# Antibody Fv substitutions against SdhE

The target is the FAD assembly factor SdhE from a Gammaproteobacteria bacterium.

Target sequence: MTPEEERRRLAWQCRRGMLELDELLLTFLEKRYASLEPGLKGAFQNLLMERDPDLFQWLLERPASTPPPYADLVTLIRKKGNRQE

Starting Fv, numbered sequentially along each chain: VH: EVQLVESGGGLIQPGGSLRLSCSASEFHSGFQEDTWVRQAPGKGLEWVSIISYLGRTIYADSVKGRFSISRDDSRNTLYLQMNSLRAEDTAVYYCARKGPASSSQRRNPALEIWGQGTMVTVSS VL: QSALTQPPSASGSPGQSVTISCTGTRSEFGDNMDPSWYQQHPGKAPKLIISEVFDRPSGVPARFSGSKSGNRASLTVSGLQTEDEADYYCSSWGASSSYQVFGTGTKVTVL

Predicted starting complex, target first:
């Protein structure tokens, strides 16, 4: 799988059908994913396999409830600078 | 079965204002979001606005700066404030709910529940 | 112009099949054009008949089906009945999910 094919697949997985989740995940993929350490890239791919109620809770409603495998990643995804240039 | 009922339509002169209401018989479930869609007489459907699950508001370019979507979650009521009305705003206005009542994943959610519409006529 | 193009009309005799196309641009939708379809009888509100290209809501007859190839989606009404005479609209969210587009609409006539 080429890097571009991988990015398109991940973009497909980022769409959850909820405006705030979609924007947060797709912006992070566009702006930050390529520069992540391999371990964090793996964590992001695993995060996209989680259920939408859990993603909503961790990314939007209660970030402190995020389980340890995702805690650092969720902090990076939530950074306000991701959406601004 | 969820029912949506629009009200507040009527005849108004250009430059006037109207506020539309959309009352729902049930609260949102899952990640449902609220939309306004309009249809000019004899024309197709045109998306107007959405208010997201967390309250972000987005508008079609044709109404941006003139229309304002809002909701009162405690009353389960959606609003569309329409200011600086133009003849081109003449339409039946529908409210609709985006997304399923469940937390199931939907990448491209549809407008699953529609009201019957309220007519807005902007004419001298 | 709408970024989702449909033929303005289609027709068929009872029992025949009618297919309506819905063509989007890659620039507007990317790889995420998975439209819904709405049926509207005269004077009535639209009703959802197909979600996410293929999914038929409960209560929608099995003679309605959807398909997609690339940036072109289709609604097929098989076994056409007189009550299928209506306007049909496709719709999809843009690539960013921040706005919605309706197709130009197709009037189906049952001959």
């Amino acid at each position: 799988m080429t890097p571009e094919e991988e990015r398109r697949r991940l973009a497909w997985q980022c769409r959850r059908g909820m405006l705030e989740l979609d924007e947060l995940l797709l912006t992070f993929l566009e702006k930050r994913y390529a520069s992540l350490e391999p371990g964090l890239k793996g964590a992001f791919q695993n995060l996209l396999m989680e259920r939408d109620p859990d993603l909503f809770q961790w990314l939007l409603e209660r970030p402190a409830s995020t389980p340890p495998p995702y805690a650092d990643l969720v902090t990076l995804i939530r950074k306000k600078g991701n959406r601004q240039e | 079965e969820v029912q949506l009922v629009e009200s507040g339509g009527g005849l108004i002169q250009p430059g006037g204002s109207l506020r539309l209401s959309c009352s729902a018989s049930e609260f949102h479930s899952g990640f449902q979001e609220d939309t306004w869609v309009r249809q000019a007489p004899g024309k197709g459907l045109e998306w107007v606005s959405i208010i997201s699950y967390l309250g972000r508001t987005i508008y079609a370019d044709s109404v941006k700066g003139r229309f304002s979507i809002s909701r009162d979650d405690s009353r389960n009521t959606l609003y569309l404030q329409m200011n600086s009305l133009r003849a081109e705003d003449t339409a039946v206005y529908y409210c609709a709910r985006k997304g399923p009542a469940s937390s199931s994943q939907r990448r491209n959610p549809a407008l699953e529940i529609w009201g019957q519409g309220t007519m807005v006529t902007v004419s001298s | 112009q709408s970024a989702l193009t449909q033929p303005p009309s289609a027709s068929g005799s009872p029992g025949q099949s009618v297919t309506i196309s819905c063509t989007g641009t890659r620039s507007e939708f990317g790889d995420n054009m998975d439209p819904s379809w709405y049926q509207q009888h005269p004077g009535k509100a639209p009703k959802l008949i197909i979600s996410e290209v293929f999914d038929r809501p409960s209560g929608v007859p099995a003679r309605f089906s959807g398909s997609k190839s690339g940036n072109r989606a289709s609604l097929t009404v098989s076994g056409l009945q007189t009550e299928d005479e209506a306007d049909y609209y496709c719709s999809s969210w843009g690539a960013s999910s921040s706005y919605q587009v309706f197709g130009t609409g197709t009037k189906v006539t049952v001959l």

All structures and binding outcomes here are computed predictions rather than measurements.

## Heavy-chain CDR-H2 and CDR-H3

With heavy-chain R56I, the binder is predicted to hold the target far less firmly. In the starting design, which serves as the reference, this CDR-H2 arginine lies against target L19 and forms a salt bridge with target E23, despite the like charge of target R83 nearby. The candidate has no reliable bound structure. Isoleucine cannot pair with a carboxylate, so the missing salt bridge is a likely cause, and R56 stays.

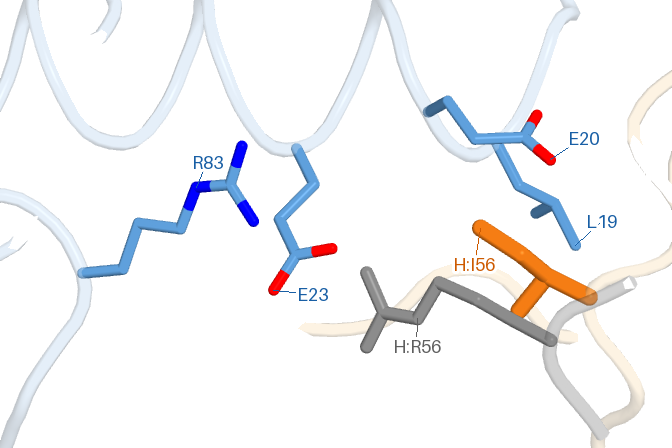
Heavy-chain R56I near target L19, E20, E23 and R83, with the old side chain in gray, the new one in orange and target residues in blue. Each close-up shows one of several predicted models, with close polar atoms joined by dashes; the description keeps to bonds found in a majority of the models.

Heavy-chain R56N, Q105D, R106S and P109K together: probably a large impairment of binding. In the reference, CDR-H3 residues Q105 and R106 only graze the target loop around R16, while P109 rests against target G17. The candidate cannot be placed with confidence and is dropped. It again removes the charge that pairs with target E23, but the effects of the four substitutions cannot be separated.

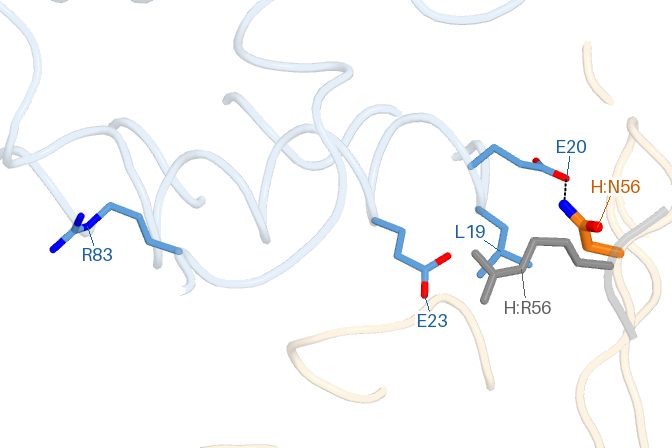
Heavy-chain R56N with target L19, E20, E23 and R83.

Heavy-chain K98N is expected to weaken binding greatly. This CDR-H3 lysine makes only glancing contact with target G17, and the asparagine candidate yields no dependable complex. So little contact does not explain so large a loss; the lysine may instead support the shape of its own loop. The reference keeps K98.

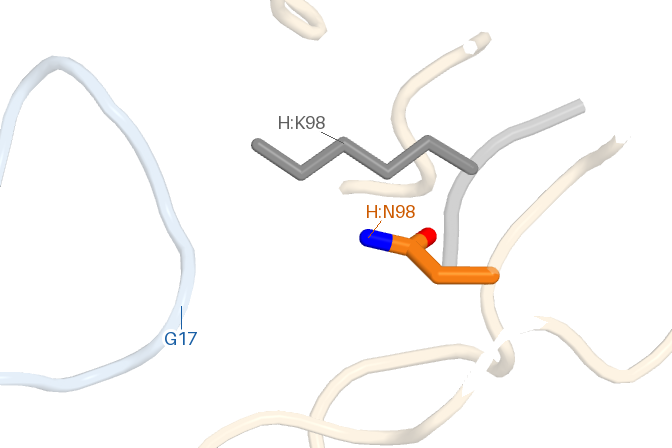
Heavy-chain K98N beside target G17.

## CDR-L3 and the loops facing target R15 to E23

In silico, light-chain G94K should lower affinity for the target, and it is not kept. The CDR-L3 glycine hydrogen-bonds to target R15 through its backbone, whereas the lysine candidate's binding geometry is uncertain. Lysine has the same backbone groups, but it may disfavor a conformation open to glycine or bring unwelcome positive charge toward the arginine.

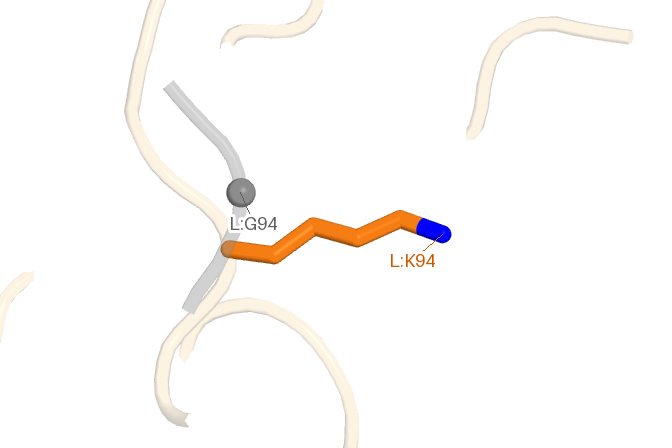
Light-chain G94K, with no target residue close enough to be drawn.

For heavy-chain L54K, the binding outlook is likely negative. The CDR-H2 leucine nestles among target M18, E20, F56 and L60, and its backbone hydrogen-bonds to E20. No trustworthy arrangement emerges with lysine. Although target E20 is acidic, the rest of this patch is hydrophobic and probably suits a charged group poorly. L54 stays.

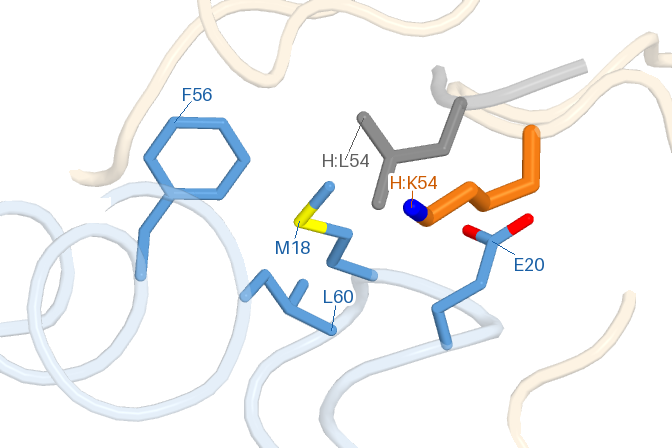
Heavy-chain L54K among target M18, E20, F56 and L60.

With heavy-chain F31D, I58V and S103Y plus light-chain S97T, the modelled hold on the target is much weaker. In the reference, heavy-chain F31 covers target M18, D52, P53 and F56, heavy-chain I58 meets target L19, and heavy-chain S103 meets target P53. Light-chain S97 hydrogen-bonds to target R15 and D22. The candidate lacks a credible docked structure and is set aside. Replacing an aromatic ring with a carboxylate near target D52 looks costly, though no substitution can be singled out.

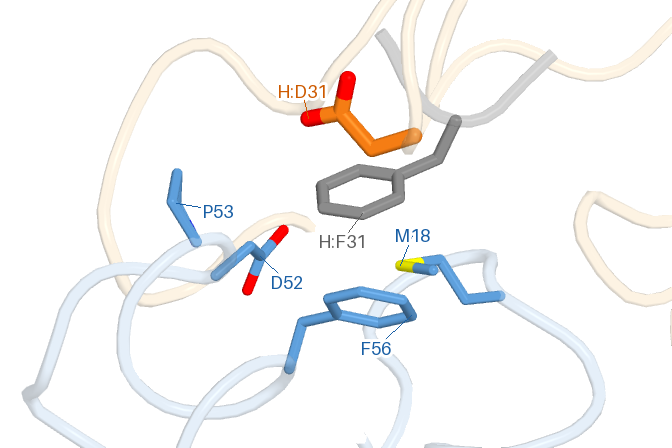
Heavy-chain F31D with target M18, D52, P53 and F56.

Heavy-chain E33Y on this target: probably a severe impairment. The CDR-H1 glutamate sits close to target E20, so removing its charge might seem helpful, yet the tyrosine candidate finds no well-defined position. The ring may be too bulky for the space, or the glutamate may have a role that outweighs the repulsion. E33 is retained.

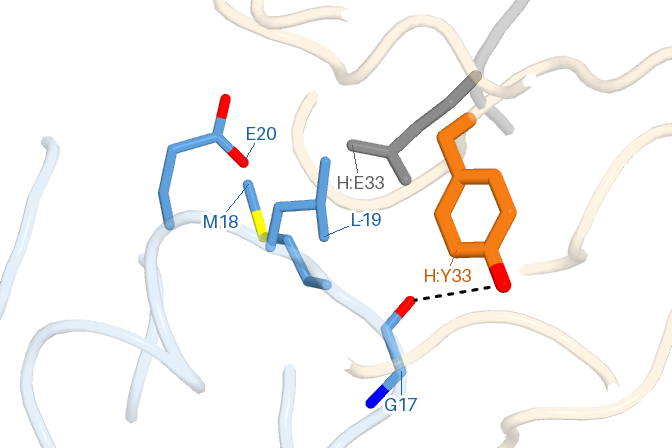
Heavy-chain E33Y alongside target G17, M18, L19 and E20.

Heavy-chain E33N, L54E and R56Y with light-chain N32K are expected to weaken binding sharply. The set removes the like-charge pairing with target E20 at heavy-chain 33 but adds an acid near it at heavy-chain 54. It also gives up the salt bridge to target E23 and puts a positive charge where light-chain N32 touches target R15. Any of these could matter, and no reliable complex is available to distinguish them. The reference is unchanged.

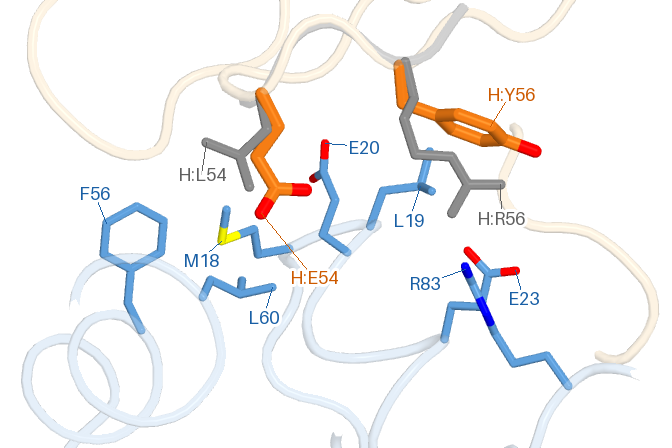
Heavy-chain L54E and R56Y laid onto the earlier design's pose, with target M18, L19, E20, E23, F56, L60 and R83.

In silico, heavy-chain S52Y should lower affinity substantially. The small CDR-H2 serine sits against target L19 and hydrogen-bonds to target E20. With tyrosine, the placement of the Fv becomes doubtful. Crowding is a plausible reason, since a large ring must fit where a serine already reaches the target. The candidate is discarded.

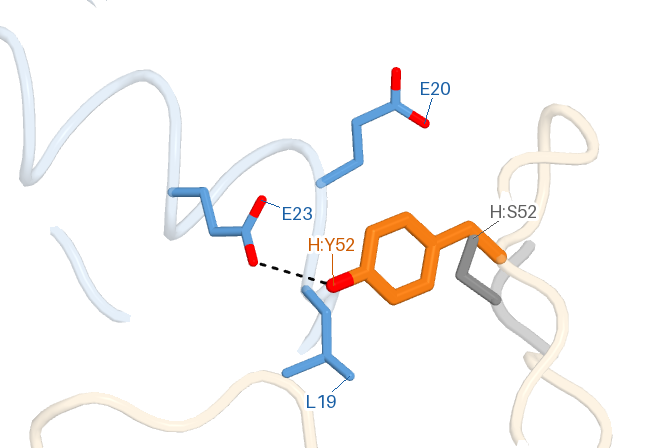
Heavy-chain S52Y near target L19, E20 and E23.

The binding outlook for heavy-chain K98D is likely strongly negative. As with asparagine, no convincing complex forms, and the lysine's faint contact with target G17 does not account for it. Both replacements shorten the side chain and remove its positive charge, suggesting that length, charge or both matter here. K98 stays.

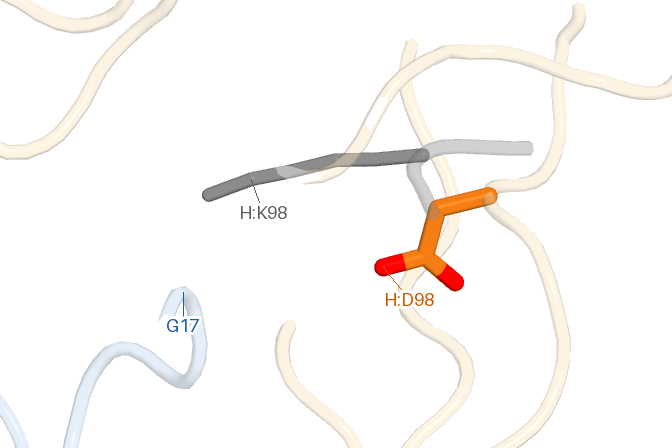
Heavy-chain K98D beside target G17.

With heavy-chain R56F, the binder is predicted to grip the target far more weakly. Phenylalanine could in principle cover target L19 as the arginine does, but it offers nothing to target E23, and the bound structure is unresolved. Together with the isoleucine result, this suggests that hydrophobic contact cannot replace the salt bridge. The arginine is kept.

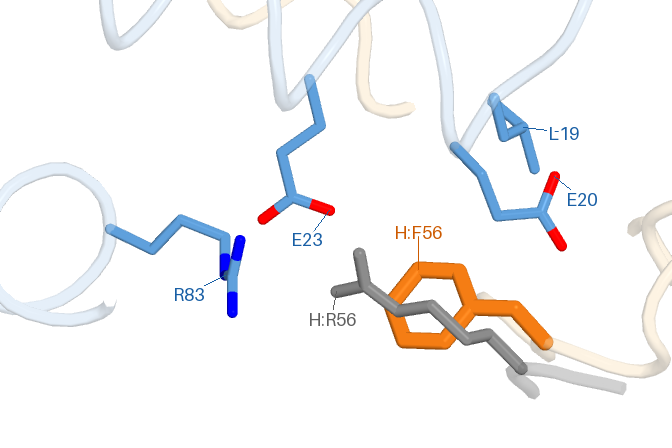
Heavy-chain R56F with target L19, E20, E23 and R83.

## CDR-L3, CDR-H1 and CDR-H2 around target M18 to L26

Light-chain S96L on this target: a probable improvement in binding. The serine only brushes target R15, whereas leucine reaches L26 on a target helix. Light-chain N32 also gains a hydrogen bond to target R15. Covering a hydrophobic helix residue from a previously little-used position is a reasonable explanation for the gain. This candidate becomes the reference.

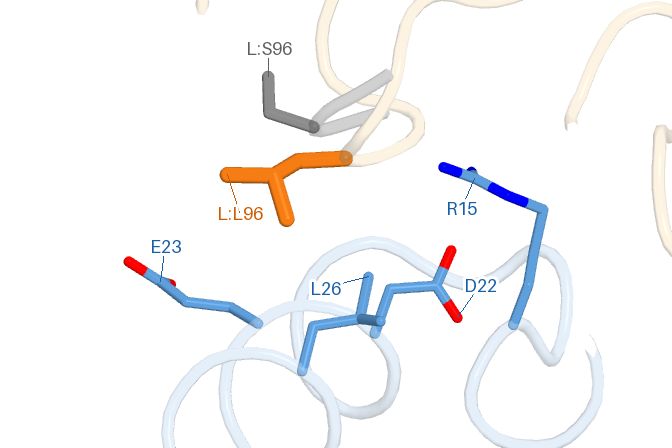
Light-chain S96L with target R15, D22, E23 and L26.

Heavy-chain F31Y is expected to weaken binding. Tyrosine keeps the contacts with target M18 and F56 but loses target P53. The light chain shifts too: N32 leaves target R15 for W12, S97 loses its hydrogen bond to target D22, and W93 picks up target R15 and L19. The added hydroxyl may fit this largely nonpolar patch poorly and displace the Fv. The reference keeps F31.

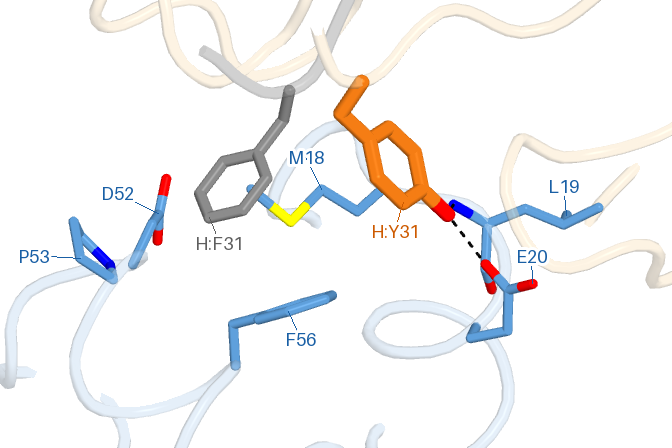
Heavy-chain F31Y with target M18, L19, E20, D52, P53 and F56.

In silico, heavy-chain S52G should raise affinity for the target. Glycine gives up the serine's hydrogen bond to target E20 and makes little contact itself. However, heavy-chain E33 now lies against target M18 and L19 and hydrogen-bonds to the L19 backbone. Heavy-chain F31 loses target P53, and light-chain N32 loses target R15. Removing the side chain probably lets the target settle closer to E33, consistent with the poor result for tyrosine at heavy-chain 52. S52G joins S96L in the reference.

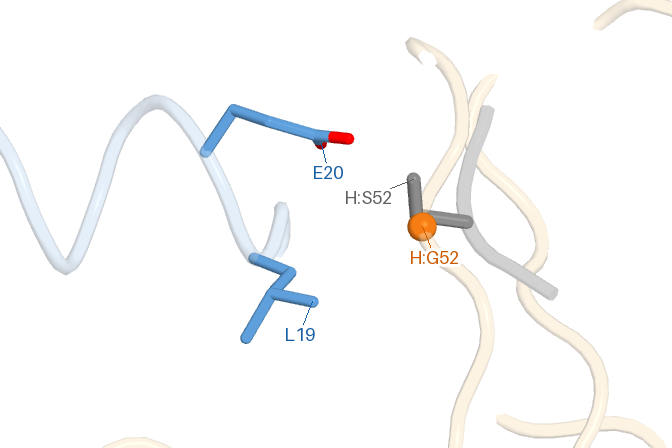
Heavy-chain S52G beside target L19 and E20.

For heavy-chain G52N and P109I with light-chain G94P and S98R, the binding outlook is likely very negative. Asparagine refills the space at heavy-chain 52, and isoleucine replaces the proline against target G17. A new proline restricts the light-chain backbone that bonds to target R15, while light-chain S98 has no lasting contact to lose. No dependable structure results. Crowding and altered loop shapes are both plausible but cannot be disentangled, and none of the set is kept.

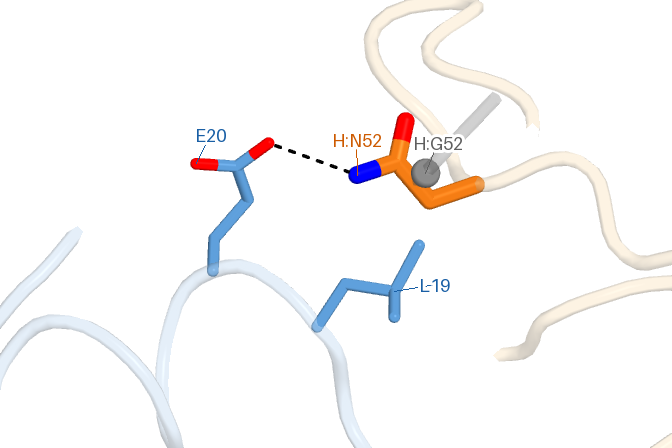
Heavy-chain G52N beside target L19 and E20.

## Light-chain loops and CDR-H3

With light-chain S98V, the binder is predicted to hold the target about as firmly as the reference does. Unlike the serine, valine reaches target L19, D22 and E23, and light-chain S97 gains a backbone hydrogen bond to target R15. Meanwhile, light-chain L96 loses target L26. The gains and the loss appear to cancel, and the reference is unchanged.

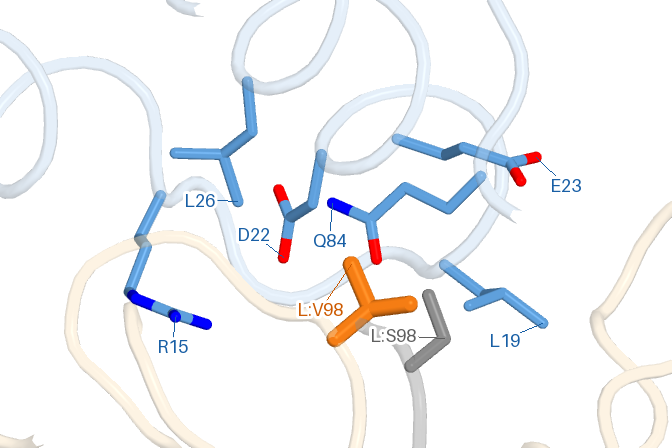
Light-chain S98V with target R15, L19, D22, E23, L26 and Q84.

Heavy-chain R106W on this target: probably a wash. The arginine only skims target R15 to G17, while tryptophan spreads over target M18, D52, P53 and F56, with a backbone hydrogen bond to D52. Heavy-chain R107 gains a backbone bond to target R16, and heavy-chain F31 and light-chain W93 reach target G17. However, heavy-chain F31 loses target F56, and heavy-chain P109 loses target G17. The tryptophan seems to compete for surface that is already covered, and it is not carried forward.

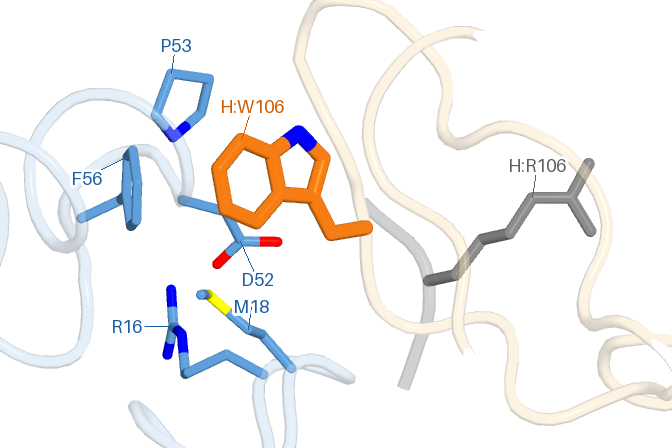
Heavy-chain R106W, with the old binder laid onto the new pose, near target R16, M18, D52, P53 and F56.

Heavy-chain I58L and R106P with light-chain M33D and S98V are expected to improve binding. Light-chain D33 forms a salt bridge with target R15, where methionine had no consistent contact. Heavy-chain L58 keeps the contact with target L19, heavy-chain P106 remains peripheral, and light-chain V98 makes no persistent contact this time. Heavy-chain Q105 gains target G17, while heavy-chain E33 no longer lies against target L19 but keeps its hydrogen bond. The salt bridge is an attractive explanation, although it is not tested alone. All four substitutions enter the reference.

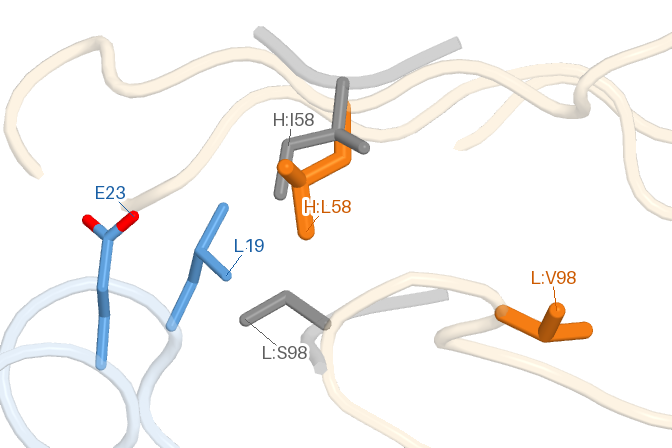
Heavy-chain I58L and light-chain S98V with target L19 and E23.

## The interface as a whole

The best design carries heavy-chain S52G, I58L and R106P and light-chain M33D, S96L and S98V. It is predicted to bind far better than the starting Fv, with a confidently modelled interface.

Its sequence: VH: EVQLVESGGGLIQPGGSLRLSCSASEFHSGFQEDTWVRQAPGKGLEWVSIIGYLGRTLYADSVKGRFSISRDDSRNTLYLQMNSLRAEDTAVYYCARKGPASSSQPRNPALEIWGQGTMVTVSS VL: QSALTQPPSASGSPGQSVTISCTGTRSEFGDNDDPSWYQQHPGKAPKLIISEVFDRPSGVPARFSGSKSGNRASLTVSGLQTEDEADYYCSSWGALSVYQVFGTGTKVTVL

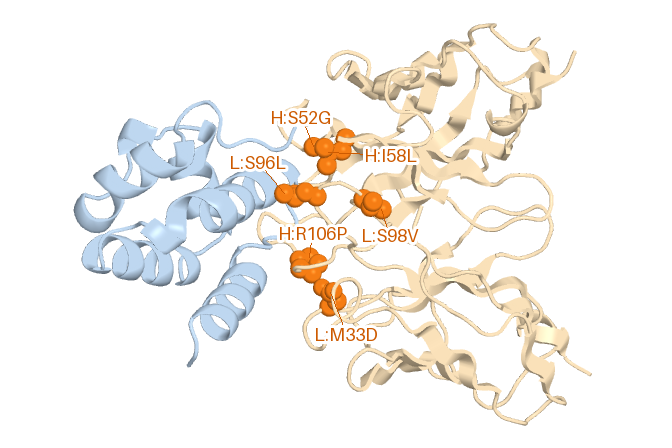
The whole final complex, with the target in pale blue, the binder in pale orange and side chains that differ from the start as orange spheres.

The predictions favor nonpolar side chains over the target's hydrophobic patches. Heavy-chain F31, Y53 and L54 cover target M18 and F56, with L54 also reaching target L60. Heavy-chain L58 and light-chain Y99 meet target L19, and light-chain L96 and W93 meet target L26. At heavy-chain 31, even an added hydroxyl is disfavored, as is lysine at heavy-chain 54.

Around these patches, the predictions favor complementary polar partners. Heavy-chain R56 pairs with target E23, and the CDR-H2 backbone hydrogen-bonds to target E20. Target R15 is met by heavy-chain N108 and by an acid at light-chain 33, the latter supported only in combination. Heavy-chain R107 and light-chain N32 engage target W12, and light-chain Y99 bonds to target D22. Glycine is preferred at heavy-chain 52, apparently leaving room for heavy-chain E33 to reach the backbone of target L19.

The computed results argue against removing the charge at heavy-chain 56, placing bulky rings at heavy-chain 33 or 52, or replacing light-chain G94 or heavy-chain K98, even though that lysine makes little direct contact. New contacts appear to offer little when they displace existing ones.